# A nanobody against molybdopterin synthase sulfur carrier subunit

The target is the molybdopterin synthase sulfur carrier subunit from Panagrolaimidae, or possibly one domain of it.

Target sequence: MTFEVHILLFGSARELAGNDRIKINVKPQTTTAEIVHEISEKYPILKEIAPHCVLAVGERYRHHHERLFLESSTEIALIPPISGG

Starting nanobody (VHH): EVQLVESGGGLVQAGGSLRLSCAASGFSISTAIGYWYRQAPGKEREWVAAISTGGRAAYADSVKGRFTISRDNSKNTVYLQMNSLKPEDTAVYYCNVGIYRGGDDLEQYWGQGTQVTVSS

This is the structural model for those sequences.
Amino acid sequence: MTFEVHILLFGSARELAGNDRIKINVKPQTTTAEIVHEISEKYPILKEIAPHCVLAVGERYRHHHERLFLESSTEIALIPPISGG
Amino acid sequence: EVQLVESGGGLVQAGGSLRLSCAASGFSISTAIGYWYRQAPGKEREWVAAISTGGRAAYADSVKGRFTISRDNSKNTVYLQMNSLKPEDTAVYYCNVGIYRGGDDLEQYWGQGTQVTVSS
């Protein structure tokens, strides 16, 4: 079973996508890596930066390859690294 | 009505170059993300390149350094310059544009495709 979630986009991700958010389909049990992969597959314009972004899920920053339990109300944000520092 | 028409495909020897064009009508590409995909016989369609509304490009690893995507908003056209072509680049190449219609739904429109054949 999959359901649709929104990913809030910030910084260069928002600029590349041309929108403040995107939609992907996810399973309730997934990983940060699987979410990044799905973003890259559905929105190839984000493919080069998405693996370098931090995911925030449920208002917490998540580690690479972290296991996640999602609901339709879960908020997800894709936060690119700050350049120039 | 949105229409995309690809052109520029053909037969070329390995190491050669081709420039594909994707002319859009029925909307302005200035607000769209441009894409090129390709599909070789017996394979799934794969993404090749993308260009943002602001002109930033992204490429599949297999084509980086050889292909360049560009856009000319005044001609309502997206291009794919393909250099150093290899037999594995043989495929039907499809133009795609993505447009947001109020909110977060990405609407995608496809062209009919243009054949690129690279002989050894």
């Amino acid at each position: 079973m999959t359901f649709e979630v929104h990913i809030l986009l910030f910084g260069s991700a928002r600029e590349l996508a041309g929108n403040d958010r995107i939609k992907i389909n996810v399973k309730p049990q997934t990983t940060t890596a699987e979410i990044v992969h799905e973003i890259s597959e559905k929105y190839p314009i984000l493919k080069e930066i998405a693996p370098h972004c931090v995911l925030a899920v449920g208002e917490r920053y998540r580690h690479h390859h972290e296991r996640l339990f999602l609901e339709s109300s879960t908020e997800i944000a894709l936060i690119p690294p700050i350049s120039g520092g | 009505e949105v229409q995309l028409v690809e052109s520029g495909g053909g037969l070329v020897q390995a190491g050669g170059s081709l420039r594909l064009s994707c002319a859009a009508s029925g909307f302005s590409i200035s607000t769209a993300i441009g894409y090129w995909y390709r599909q070789a016989p017996g394979k799934e369609r794969e993404w090749v390149a993308a260009i943002s509304t602001g002109g930033r490009a992204a490429y599949a690893d297999s084509v980086k350094g050889r292909f360049t995507i560009s856009r000319d908003n005044s001609k309502n056209t997206v291009y794919l310059q393909m250099n150093s072509l290899k037999p594995e680049d043989t495929a039907v190449y499809y133009c795609n544009v993505g447009i947001y219609r109020g909110g977060d739904d990405l609407e995608q429109y496809w062209g009919q495709g243009t054949q690129v054949t690279v002989s050894s």

The starting site on the target includes a nonpolar helical patch (Leu16, Ala17, Pro44, Ile45), loop residues Asn19 and Tyr43, and polar strand residues His6, Arg21 and Lys23. All structures and binding outcomes here are computer predictions, not measurements.

Numbering is sequential along each chain and follows no antibody scheme. Residues are the nanobody's unless marked as the target's.

Mutant 1. I33Y/D104N changes CDR1's Ile33, which rests on target Ala17 and Ile45, and CDR3's Asp104, which hydrogen-bonds to target His6. This sequence is predicted to bind far more loosely than the start. No reliable pose emerges, though tyrosine may be too bulky at 33.

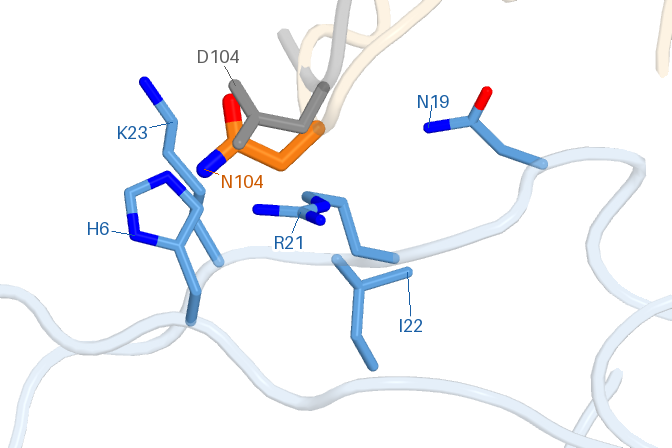
D104N overlaid on the earlier pose near target His6, Arg21 and Lys23, with the old side chain gray, the new orange and target residues blue. Throughout, dashed lines are the polar contacts of just the one model drawn; only those that persist from model to model count as bonds in the text.

Mutant 2. A58L/D104P replaces CDR2's Ala58, which touches target Glu48, and Asp104, which lies against target His6, Arg21 and Lys23. With both in place, predicted binding is about the same, and the start is retained. Leu58 reaches target Ile45 while Pro104 loses the hydrogen bond, so a gain and a loss may cancel.

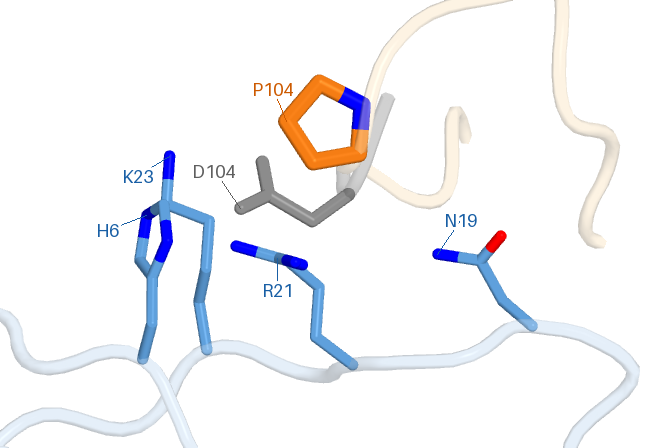
D104P beside target His6, Asn19, Arg21 and Lys23.

Mutant 3. S52A/Y100F alters CDR2's Ser52, against target Leu16 and Ile45, and CDR3's Tyr100, against target Asn19. If you make this pair, computed binding stays roughly put, and the start remains the best design so far. Ala52 keeps its contacts and Phe100 adds target Ile22, suggesting that neither hydroxyl is essential here.

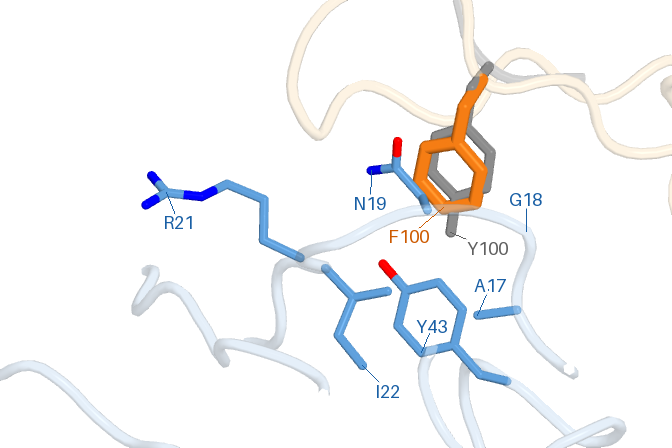
Y100F near target Asn19, Ile22 and Tyr43.

Mutant 4. R56F/Y100L replaces CDR2's Arg56, which leans on target Leu16, and Tyr100, next to target Asn19. Taken alone, this mutant is expected to bind far less tightly than the start. It cannot be placed with confidence, so the lost charge and the lost ring at 100 both remain possible causes.

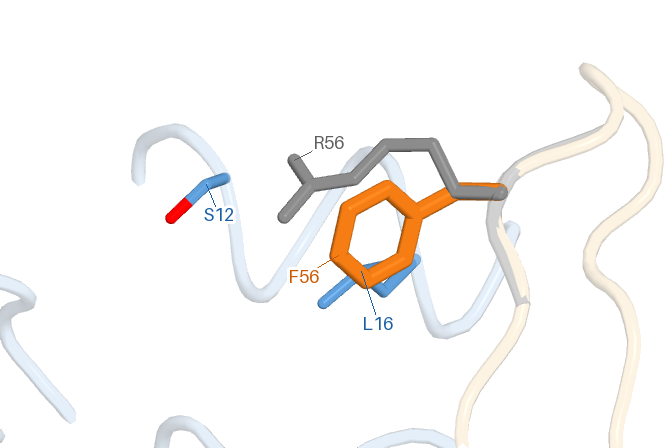
R56F overlaid on the earlier pose beside target Ser12 and Leu16.

Mutant 5. T53I/A58V changes CDR2's Thr53, which has no steady contact, and Ala58, beside target Glu48. Of the start and this mutant, the better predicted binder is the mutant, and both mutations are carried forward. Ile53 only grazes target Gly18, while Val58 adds target Ile45. Extra nonpolar contact may explain the gain, but neither mutation is tested alone.

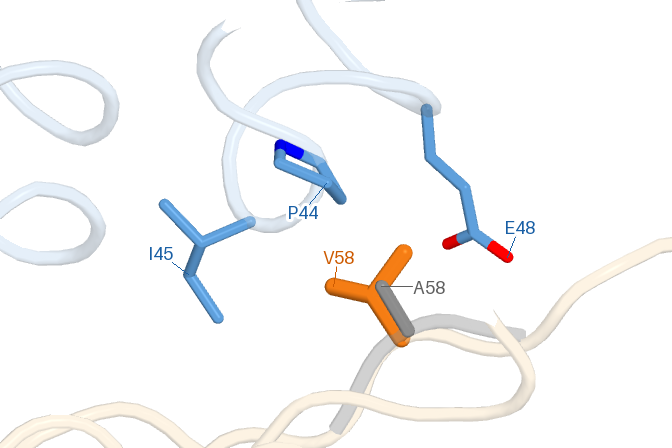
A58V beside target Pro44, Ile45 and Glu48.

Mutant 6. Y35H/D105V replaces CDR1's Tyr35, lying on target Pro44, and CDR3's Asp105, salt-bridged to target Lys23. The mutant is predicted to bind far less strongly than the best design so far. Its pose is uncertain, but valine cannot form a salt bridge and histidine offers less nonpolar surface, either of which could matter.

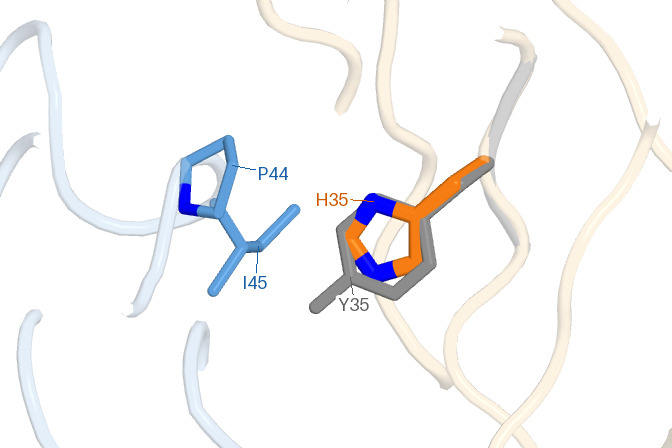
Y35H overlaid on the earlier pose beside target Pro44 and Ile45.

Mutant 7. Y59H/Y100V changes CDR2's Tyr59, which brushes target Glu48, and Tyr100, now against target Gly18 and Asn19. The sequence containing them is computed to bind far more loosely. His59 stays peripheral, Val100 hardly reaches target Asn19, and Val58 loses target Ile45. Valine is plausibly too short to stand in for the ring.

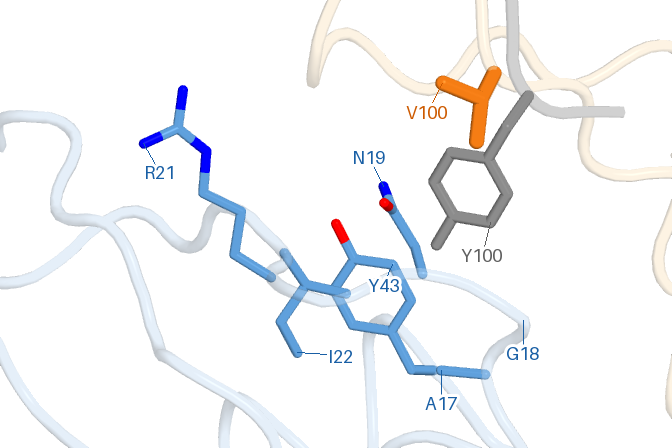
Y100V near target Gly18, Asn19 and Ile22.

Mutant 8. V58T/G103Y alters Val58, against target Ile45 and Glu48, and CDR3's Gly103, whose backbone hydrogen-bonds to target Asn19. With these in place, predicted binding is weaker than for the best design so far. Tyr103 keeps the backbone bond, but Thr58 loses target Ile45, perhaps because a hydroxyl suits that nonpolar neighbor less than a methyl does.

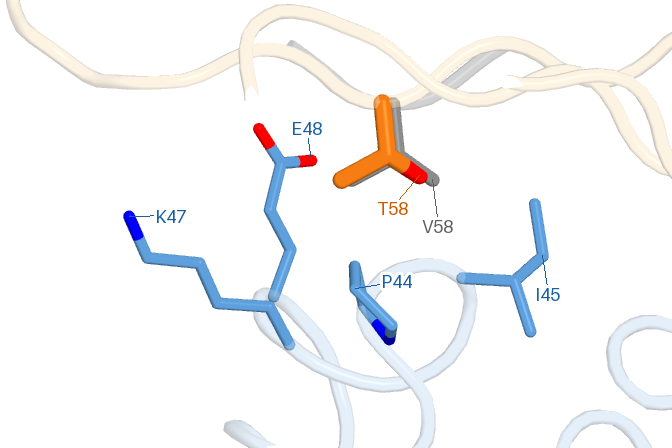
V58T beside target Ile45 and Glu48.

Mutant 9. A50G/G102S changes CDR2's Ala50, which contacts target Ile45, and CDR3's Gly102, which has no steady partner. If you make both, predicted binding goes up, and this becomes the best design so far. Neither new residue makes much contact. However, Tyr35 and Tyr100 gain hydrogen bonds to the backbone of target Ile45 and Ala17 respectively, while Gly103 loses its bond. The benefit may come indirectly, from the tyrosines settling differently.

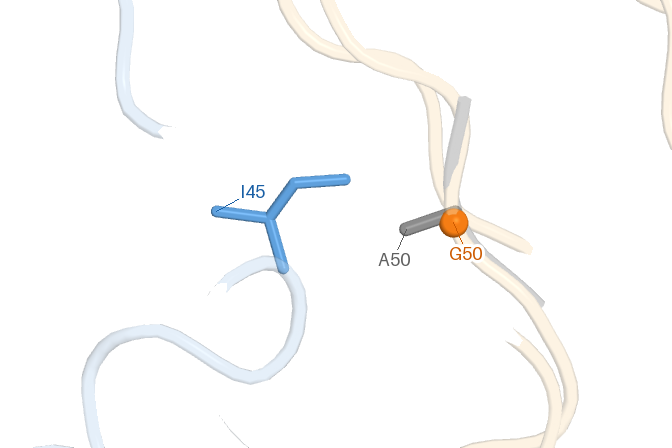
A50G beside target Ile45.

Mutant 10. R56G/D104E replaces Arg56, on target Leu16, and Asp104, now hydrogen-bonded to target Asn19 and salt-bridged to target Arg21. As modelled, this mutant binds less tightly than the best design so far. Gly56 only skims target Ile45, and Glu104 bonds to target His6 without the salt bridge. Either lost packing or lost charge pairing could be responsible.

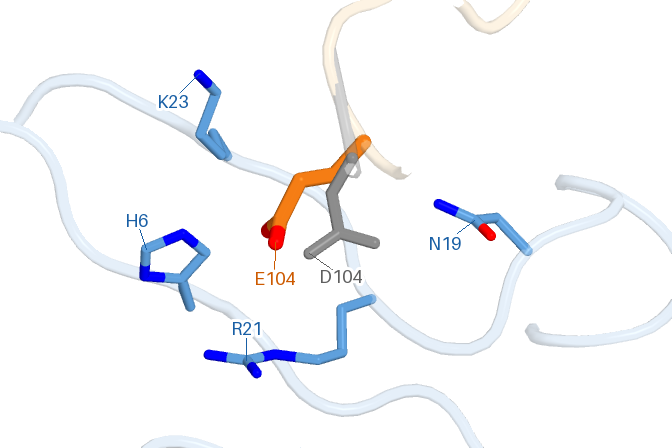
D104E among target His6, Asn19, Arg21 and Lys23.

Mutant 11. I33Y/S52K changes Ile33, on target Ala17 and Ile45, and Ser52, on target Leu16 and Ile45. Between this mutant and the best design so far, the latter is by far the better predicted binder. No dependable pose results. Both side chains grow and may crowd the helical patch, consistent with mutant 1.

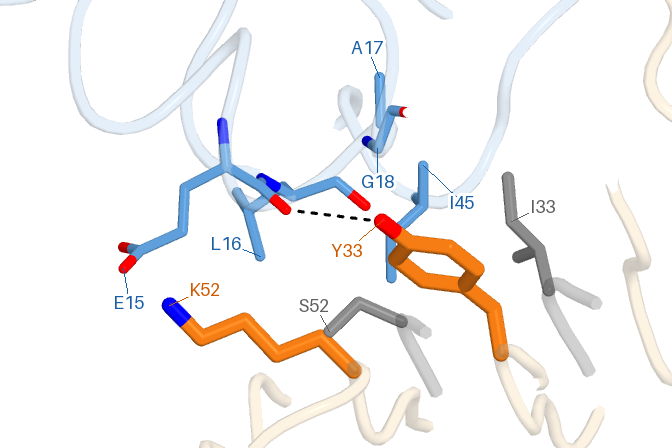
I33Y/S52K near target Leu16, Ala17 and Ile45.

Mutant 12. G50M/L106Y replaces Gly50, in faint contact with target Ile45, and CDR3's Leu106, against target Tyr43. The mutant is predicted to bind more strongly and is carried forward. The pose shifts: Met50 meets target Leu16, Tyr106 stays on target Tyr43, and Ile33 moves to target Gly18. Tyr35 now bonds to the backbone of target Leu16, and framework Tyr37 reaches target Pro44. Since both glycine and methionine appear at 50 in improved designs, the new fit seems a likelier explanation than size alone.

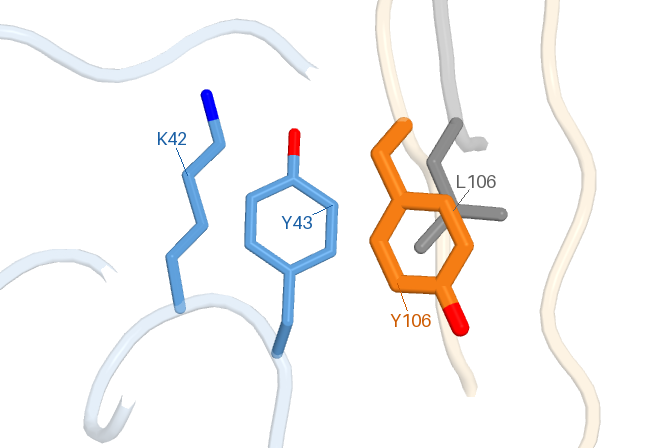
L106Y beside target Lys42 and Tyr43.

Mutant 13. I33F/Y35F alters Ile33, on target Gly18, and Tyr35, which touches target Ile45 and bonds to the backbone of target Leu16. This sequence is expected to bind far more loosely than the best design so far. No clear pose is available, but Phe35 lacks the bonding hydroxyl, and a ring at 33 may again be too large.

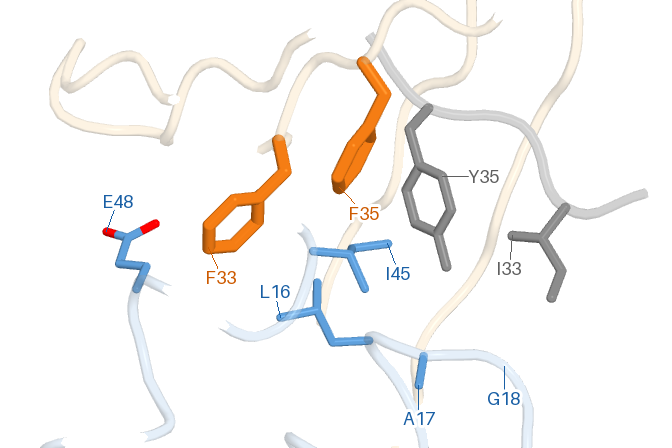
I33F/Y35F near target Leu16, Gly18 and Ile45.

Mutant 14. M50I/Q108R changes Met50, on target Leu16, and CDR3's Gln108, which touches target Pro44 and bonds to the backbone of target Lys42. With both in place, computed binding is far weaker. The pose moves, Ile50 sits on target Pro44 and Ile45, Arg108 makes only glancing contact, and Tyr35 loses its backbone bond. Branching at 50 or a positive charge near target Lys42 may upset the fit.

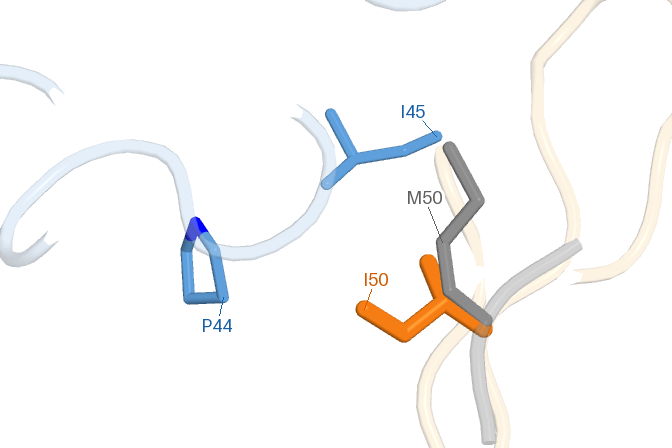
M50I beside target Pro44 and Ile45, with the old binder overlaid on the new pose.

Mutant 15. R56Q/V58T replaces Arg56, now salt-bridged to target Glu15, and Val58, now against target Glu15 and Leu16. If you make these mutations, predicted binding goes down sharply. The pose is unresolved, though losing the charge pair and putting a hydroxyl near leucine could both contribute.

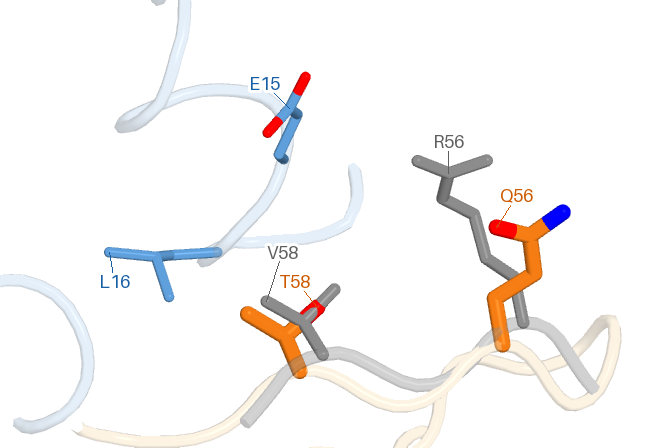
R56Q/V58T beside target Glu15 and Leu16.

Mutant 16. Y100N/G103W changes Tyr100, which covers target Ala17, Asn19 and Ile22, and Gly103, whose backbone now bonds to target Lys23. Taken alone, the mutant is predicted to bind far less tightly than the best design so far. It has no trustworthy placement. Asparagine probably cannot span the same surface, and tryptophan may strain the loop.

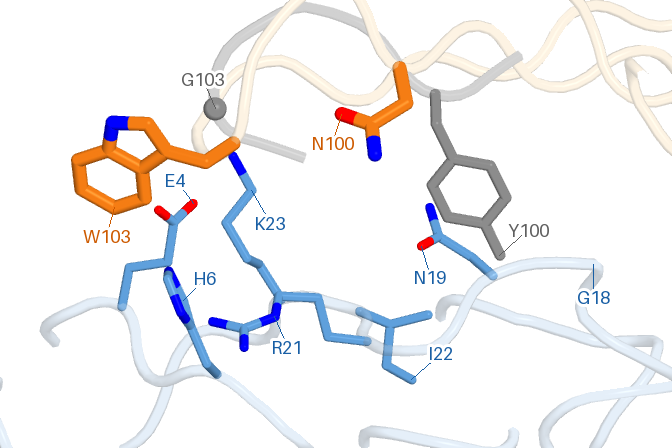
Y100N/G103W near target Asn19, Ile22 and Lys23.

Mutant 17. Y35I/Y106S replaces Tyr35, which engages target Leu16 and Ile45, and Tyr106, on target Tyr43. Of the two designs, the best so far is the better predicted binder by a wide margin. No firm pose explains this, but removing two rings and Tyr35's hydrogen bond is a plausible cause.

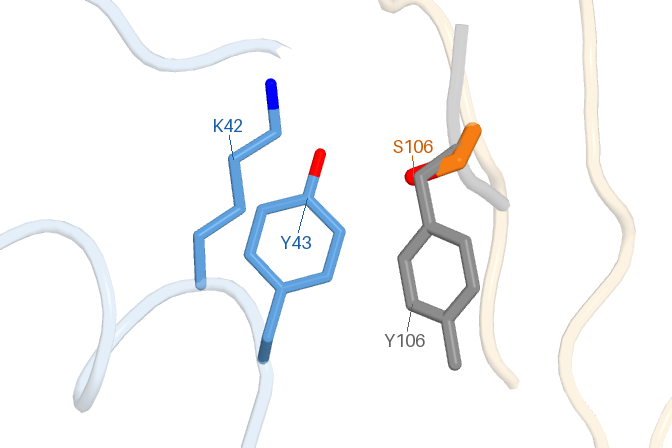
Y106S overlaid on the earlier pose beside target Lys42 and Tyr43.

The best design overall is mutant 12, which carries A50M/T53I/A58V/G102S/L106Y relative to the start. It is predicted to bind far better than the start, with a confidently modelled interface.

Final sequence: EVQLVESGGGLVQAGGSLRLSCAASGFSISTAIGYWYRQAPGKEREWVAMISIGGRAVYADSVKGRFTISRDNSKNTVYLQMNSLKPEDTAVYYCNVGIYRSGDDYEQYWGQGTQVTVSS

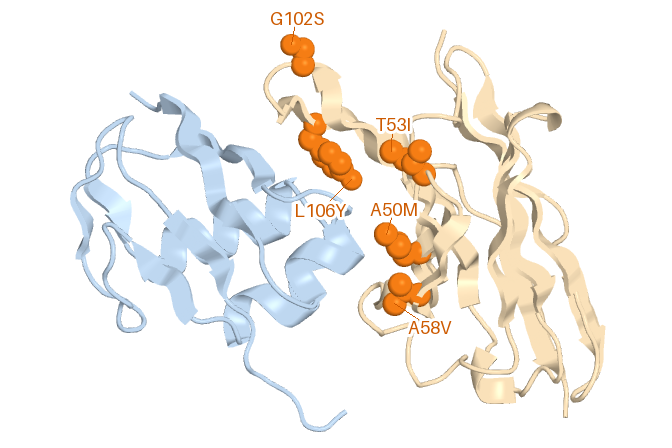
The final complex, with the target pale blue, the binder pale orange and side chains that differ from the start as orange spheres.

Because mutations come in pairs, preferences at single positions are inferences. The predictions favor nonpolar cover for the helical patch: Trp47, Met50 and Val58 on target Leu16, and Tyr37 and Trp110 on target Pro44. They favor rings at 35 and 100, where tyrosines also bond to the target backbone, and a large side chain such as Tyr106 on target Tyr43. Around this core, the favored design pairs Arg56 with target Glu15, Asp104 with target Arg21 and Asp105 with target Lys23, while neutral Gln108 bonds to the backbone of target Lys42.

The predictions disfavor designs with an aromatic residue at 33, a nonaromatic one at 100, threonine at 58, or a replacement for Tyr35 or Arg56. S52K, D105V, Y106S and M50I/Q108R also warrant caution, since each appears in a design predicted to bind far more weakly.